# Fitting a nanobody to a PAAR domain-containing protein

How do you hold on to a surface made mostly of loops, where greasy side chains lie beside exposed backbone? The first call for hydrocarbon, the second for hydrogen bonds, and a binder has to supply both in a small space. That was the problem posed by this PAAR domain-containing protein from Cupriavidus basilensis. Every structure and every change in binding you will meet was computed, and none was measured.

Here is the target: MFNKENYVNKSNVKQSYVVAFSGARTAKGGEILTGTSELSIDGHVGLRVGDIATYPDGRSAEIISGAGNAVCFDGVPMAIVGSVLSNGDTIVSSSTSLFTFNEIEGAPIPGLLEPGYRFFAVNGVQN

And here is the starting nanobody: QVQLVESGGGLVQAGGSLRLSCAASGFILDIFNDHWYRQAPGKEREWVAAIEYTNGATHYADSVKGRFTISRDNAKNTVYLQMNSLKPEDTAVYYCNVITKIGGGSIKQYWGQGTQVTVSS

Predicted complex (target, then binder):
Amino acid sequence: MFNKENYVNKSNVKQSYVVAFSGARTAKGGEILTGTSELSIDGHVGLRVGDIATYPDGRSAEIISGAGNAVCFDGVPMAIVGSVLSNGDTIVSSSTSLFTFNEIEGAPIPGLLEPGYRFFAVNGVQN
Amino acid sequence: QVQLVESGGGLVQAGGSLRLSCAASGFILDIFNDHWYRQAPGKEREWVAAIEYTNGATHYADSVKGRFTISRDNAKNTVYLQMNSLKPEDTAVYYCNVITKIGGGSIKQYWGQGTQVTVSS
């Protein structure tokens, strides 16, 4: 039996988003091999805003947008397929698509995909 | 704090069936994902099955596909793993894992203590 939120809101779903996990790849050939969350699925670690993509030429870029208020870990938004990086790159795939969330028509998610949007948690304190 | 309690493990002959339950209790706003993992002695923990919160879609490792079924009873906050056509290689401690919202969009991942499944040949 599914909870009523899954069924009641399917006709009202604006878009579904996939949370990105370690091993995610970017459009310009980057790869995010490690993450700073403690969330794991099948050996892959959930990625957050601030996690680092690395490139074959040795350069790096920071994930700067994510799930906004929909999903966060220690006050920092999770990264998603579609997240933007500091060099203008984007996450195009995740190592797993098993963790998703929905944006509902008429109920915008604060900070979703907004560059620089993050809550910072230090010792359980959120800004 | 969320607590997960697995039950339904035991000793079963090859070809038999078992149904595992994972009951969640404590402060839970929403569950995002439910997973089953297993760990055989001397091996790394292996992902087995998942059910997505948002759409009820189910996913299985190739080694169990067609034999195992994950399901969820939202009214009871309980996830089930129906295991049919059991083989000796299914012998392991089975763990449930939930990913849940705890407030303000924050997520936590919780593990149960595990339940032993032993399949005799």

Residues are numbered sequentially along each chain, without an antibody scheme. Each trial mutated the best design so far, which I'll call the parent sequence.

## Trial 1: F32I and E52R

We began with the binder's Phe32, in CDR1, which rested on target Val71 and Phe99, and Glu52, in CDR2, which grazed target Ser97, Leu98 and Thr100. The predicted effect of F32I with E52R was strongly unfavorable. No reliable pose emerged, so neither mutation could be blamed individually.

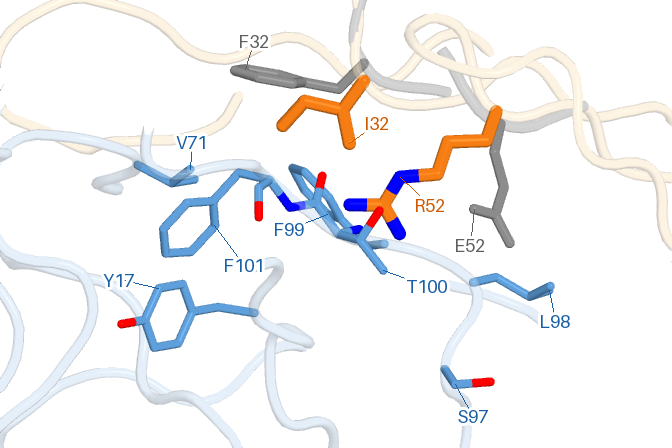
F32I and E52R overlaid on the parent's pose near target Val71, Leu98, Phe99 and Thr100, with old side chains gray, new ones orange and target residues blue. These views use one predicted model apiece and draw its polar contacts as dashes; the discussion ignores those that don't recur across predictions.

## Trial 2: I107F

The binder's Ile107, in CDR3, sat against target Val71, Met78 and Phe99, while its backbone hydrogen-bonded to that of Cys72. Given I107F, predicted binding dropped steeply. The complex could not be modelled confidently; perhaps the ring was too bulky to fit with that backbone bond intact.

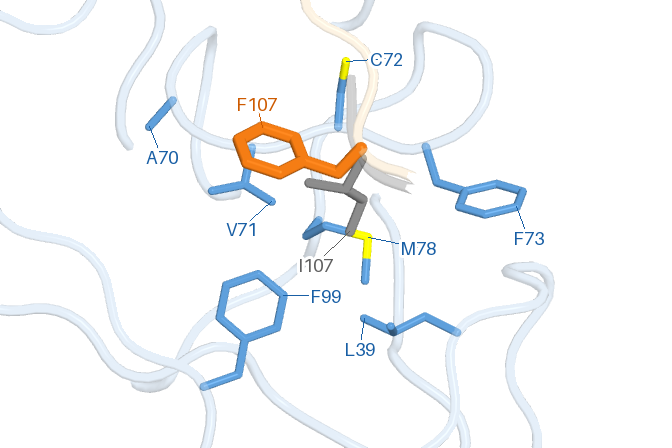
I107F overlaid on the parent's pose near target Val71, Cys72, Met78 and Phe99.

## Trial 3: I99L and I107V

Next, I107V was paired with I99L, also in CDR3, where Ile99 touched target Leu39, Ile41 and Phe99. With both mutations, modelled engagement was impaired. Leu99 kept only Phe99, while Val107 traded Met78 for Leu39 and retained its backbone bond. Thinner hydrophobic packing was a plausible cause, though either mutation could have contributed.

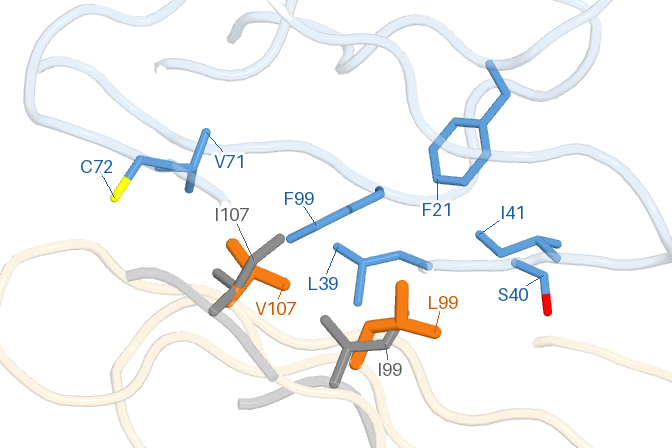
I99L and I107V beside target Leu39, Ile41, Val71 and Phe99.

## Trial 4: N33S

In CDR1, Asn33 hydrogen-bonded to the backbone of target Leu98 and leaned on Phe99. The N33S variant was predicted to keep roughly the parent's affinity. The shorter serine only brushed Leu98, which suggests that the asparagine's contacts contributed little. The parent sequence stood.

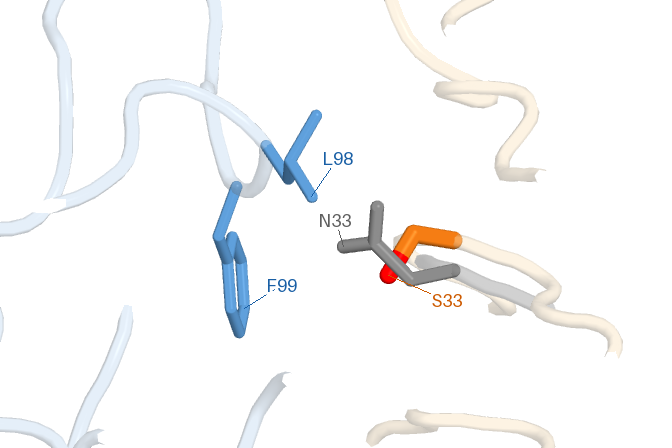
N33S beside target Leu98 and Phe99.

## Trial 5: I107Y

Now back to the binder's Ile107, nestled against target Val71, Met78 and Phe99. With I107Y, expected affinity decreased sharply, and no trustworthy pose was found. Tyrosine shares phenylalanine's ring, so crowding was again a reasonable guess.

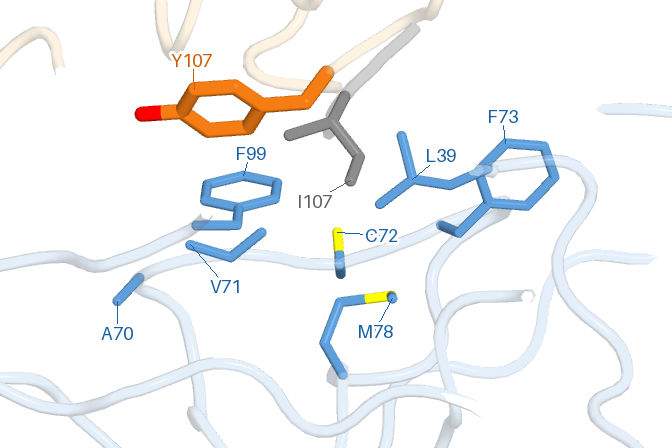
I107Y overlaid on the parent's pose near target Val71, Met78 and Phe99.

## Trial 6: H35N and H59Y

Here the binder's histidines were replaced: His35 in CDR1, which touched target Ile41, and His59 in CDR2, which touched Leu98. After H35N and H59Y, computed affinity was far lower. Without a dependable pose, we could not tell whether shrinking one side chain, enlarging the other, or both did the damage.

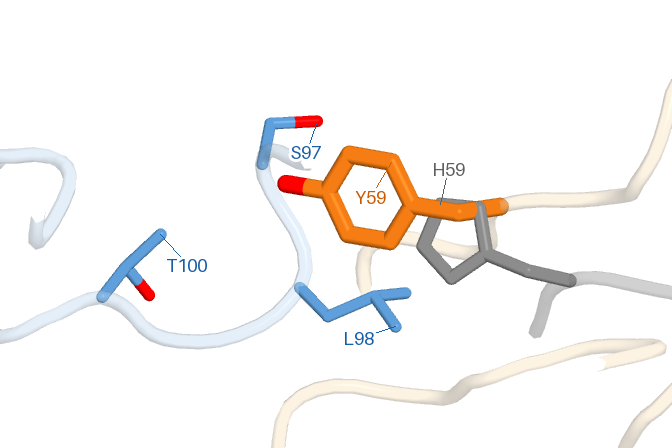
H59Y beside target Ser97, Leu98 and Thr100.

## Trial 7: N55S

Asn55, in CDR2, had no lasting contact with the target. The prediction for N55S came out neutral. Serine made no lasting contact either, and the neighbouring binder Thr54 lost its hydrogen bond to target Thr100, apparently at little cost. The mutation was not kept.

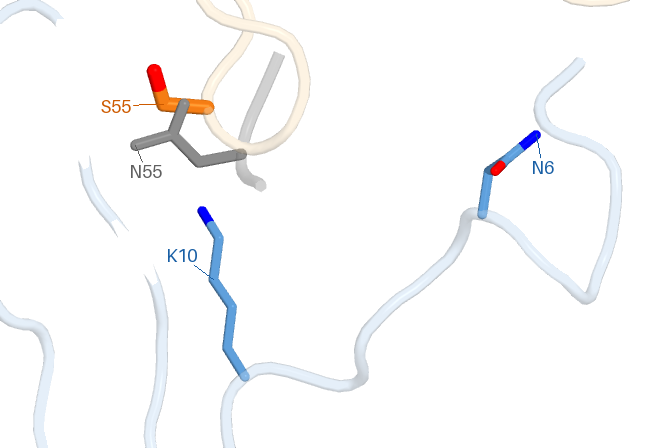
N55S with target Asn6 and Lys10.

## Trial 8: I107D

I107D put a carboxylate where the binder's isoleucine met target Val71, Met78 and Phe99. Predicted binding fell a long way, with no confident placement of the nanobody. Size could hardly explain this one. More likely, it cost too much to strip water from a charge and bury it among nonpolar groups.

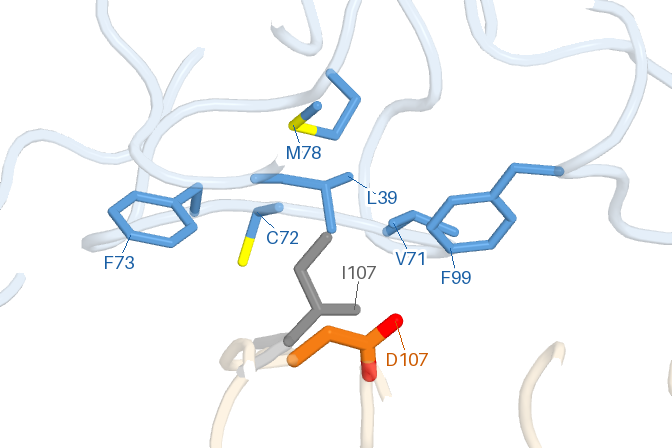
I107D overlaid on the parent's pose near target Leu39, Val71, Met78 and Phe99.

## Trial 9: E52Q

Recall that the binder's Glu52 only skimmed target Ser97, Leu98 and Thr100. Once the binder took on E52Q, its modelled engagement was enhanced. The pose shifted, and Gln52 lay against Leu98, hydrogen-bonding to that residue's backbone and to Thr100. An amide can donate hydrogen bonds, which a carboxylate cannot, and it is cheaper to bury; both probably helped. This became the parent sequence.

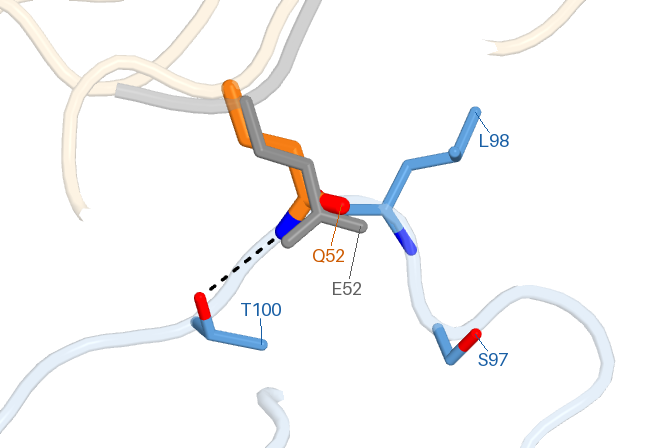
E52Q beside target Ser97, Leu98 and Thr100.

## Trial 10: G105P

In this parent, CDR3's Gly105 made only glancing contact with target Cys72 and Phe119. The G105P variant was predicted to gain affinity. In a shifted pose, proline packed against target Asn69, Val71, Cys72 and Phe119, and formed a backbone hydrogen bond with Cys72. Its ring added nonpolar surface and may also have stiffened a glycine-rich loop. G105P was carried forward with E52Q.

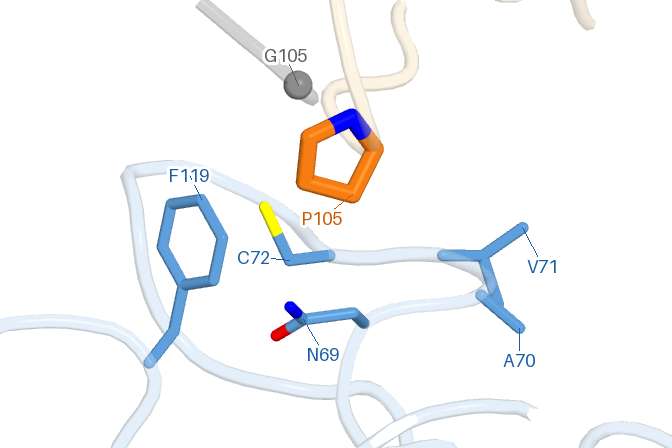
G105P beside target Asn69, Val71, Cys72 and Phe119.

## Trial 11: S106N

Next door, the binder's Ser106 scarcely reached target Cys72. With S106N, expected affinity stayed about where it was. The pose moved, and asparagine hydrogen-bonded to the backbone of target Asp74 and Gly75. Such bonds may simply have replaced bonds to water. Serine stayed.

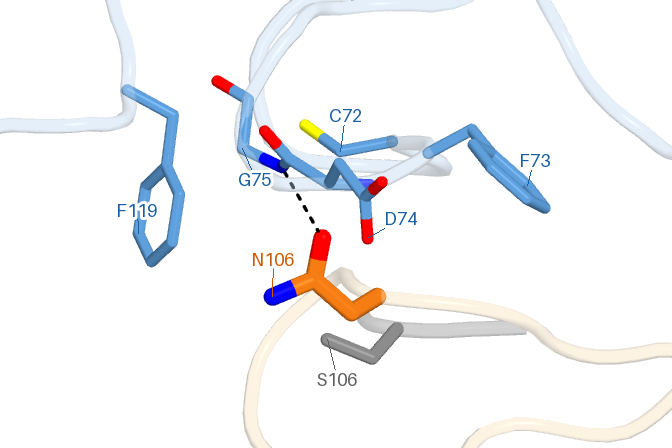
S106N beside target Cys72, Asp74 and Gly75.

## Trial 12: F32Y

F32Y added a hydroxyl to the binder ring that rested on target Val71 and Phe99. Afterwards, computed affinity was much the same. Yet Tyr32 held no steady contact, so an aromatic ring on that patch seemed dispensable. The parent sequence was unchanged.

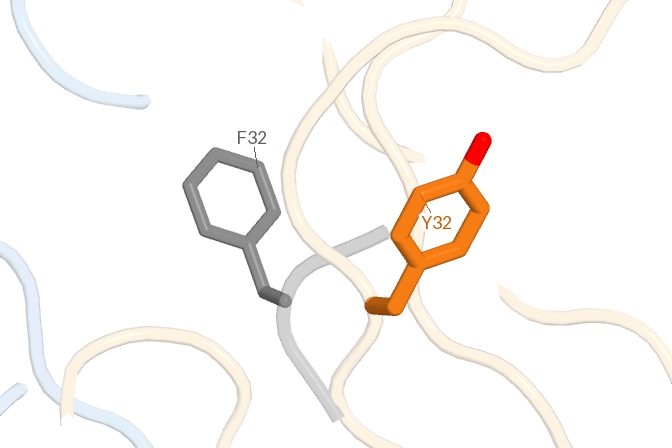
F32Y with the earlier binder overlaid on the new pose and no target residue near enough to draw.

## Trial 13: I107V

By now the binder's Ile107 touched target Leu39 as well as Val71, Met78 and Phe99. For I107V alone, the computed call was neutral. In an altered pose, valine kept Leu39, Val71 and the Cys72 backbone bond, but let go of Met78 and Phe99. That cast suspicion on I99L in trial 3, although the parent had since changed. Isoleucine was retained.

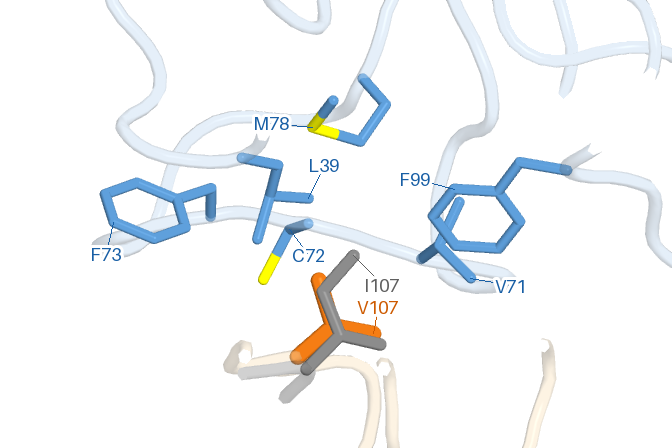
I107V beside target Leu39, Val71, Cys72, Met78 and Phe99.

## Trial 14: F32L and I107T

The binder's Phe32 and Ile107 both met target Val71 and Phe99. Given F32L and I107T, predicted binding stayed level. Leu32 kept Phe99, and binder Thr54 gained packing on target Thr100. Thr107 kept Val71 and the Cys72 backbone pairing, and added a hydrogen bond to that same backbone. Its compact, branched shape and satisfied hydroxyl may explain why it was tolerated. Neither mutation advanced from this trial.

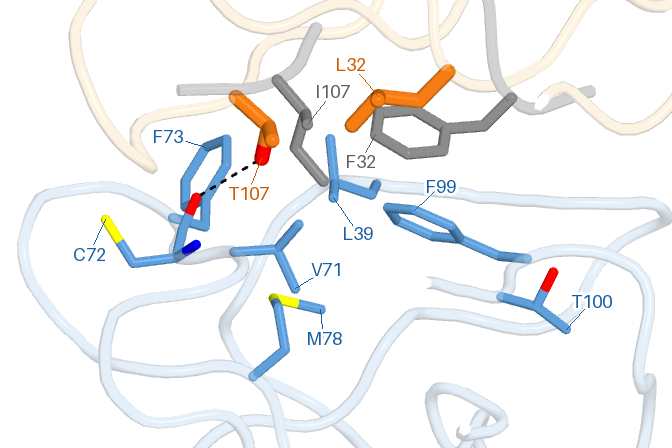
F32L and I107T beside target Val71, Cys72, Phe99 and Thr100.

## Trial 15: F32L and T58L

This time the change to Phe32, still on target Val71 and Phe99, came with T58L at a CDR2 position lacking steady target contact. With this pair, modelled engagement improved. Leu32 touched only Phe99, and Leu58 stayed clear of the target. The backbone of binder Thr54 gained a hydrogen bond to target Asn102, while Gln52 lost its bond to Leu98. A small rearrangement of CDR2 was possible, but the contacts did not settle the cause or assign the credit. Both mutations entered the parent sequence.

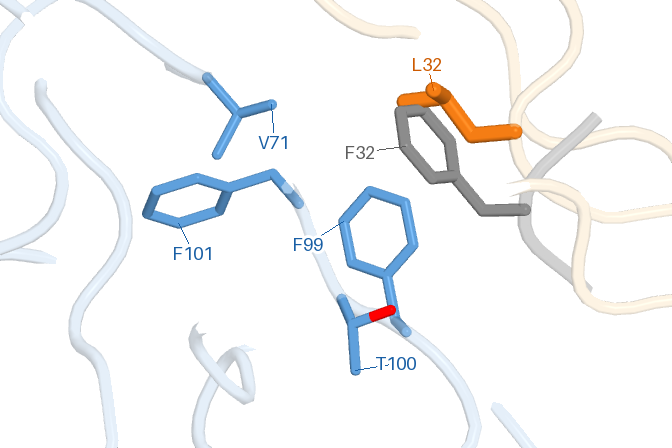
F32L beside target Val71, Phe99, Thr100 and Phe101.

## Trial 16: G56E and G104L

Neither Gly56 in CDR2 nor Gly104 in CDR3 held a steady contact with the target. The G56E and G104L variant was predicted to lose affinity. Glu56 found no partner, Leu104 merely grazed target Phe119, and the pose shifted, with binder Lys101 losing its hydrogen bond to the backbone of target Ala70. One or both glycines may have allowed a loop shape that larger residues resist. The pair was dropped.

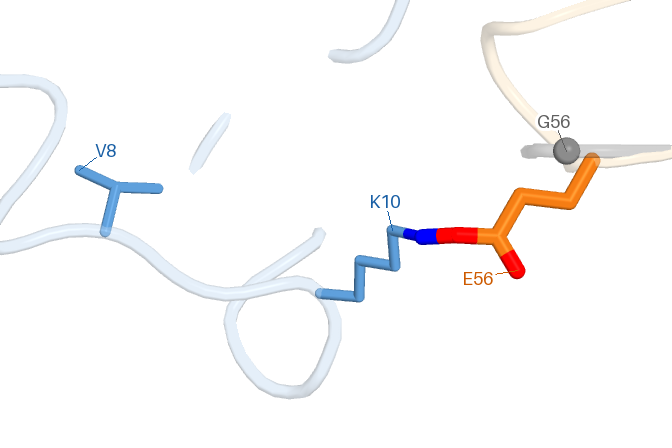
G56E with target Val8 and Lys10.

## What this target wants

The best design came from trial 15 and carried F32L, E52Q, T58L and G105P. It was predicted to bind far better than the start, with a confidently modelled interface.

Here is its sequence: QVQLVESGGGLVQAGGSLRLSCAASGFILDILNDHWYRQAPGKEREWVAAIQYTNGALHYADSVKGRFTISRDNAKNTVYLQMNSLKPEDTAVYYCNVITKIGGPSIKQYWGQGTQVTVSS

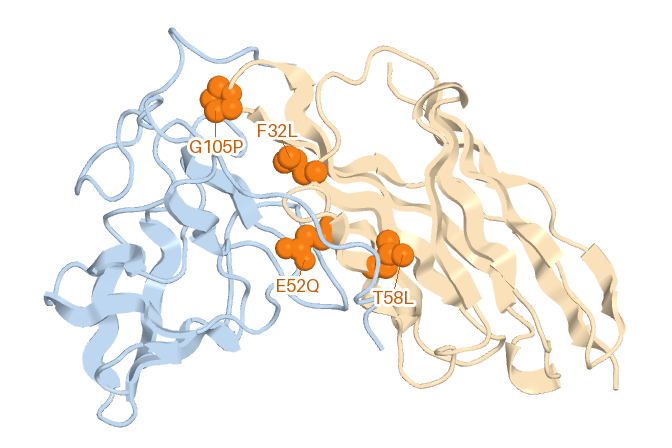
The final complex, with the target pale blue, the binder pale orange and the side chains that differ from the start as orange spheres.

So what did the predictions favor? First, compact aliphatic side chains on the target's hydrophobic patch: binder Ile99 against Ile41 and Phe99, and binder Ile107 against Leu39, Val71, Met78 and Phe99. Position 107 tolerated valine, and threonine alongside F32L. Position 32 was looser, accepting phenylalanine, tyrosine or leucine.

Second, they favored pairing with the backbone of target Cys72, through binder positions 105 and 107, with proline at 105 adding packing. Third, they preferred neutral glutamine to glutamate at binder position 52, facing target Leu98 and Thr100.

Around that core, binder His35 covered target Ile41, and Trp47 and His59 covered Leu98. Binder Tyr37, Lys101 and Gln109 hydrogen-bonded to the backbone of target Asp42, Ala70 and Ser40, respectively. None of these was tested alone.

The predictions argued against aromatic rings or aspartate at binder position 107, and against the pairs F32I with E52R, H35N with H59Y, I99L with I107V, and G56E with G104L. And as S106N showed, extra hydrogen bonds did not by themselves raise predicted affinity.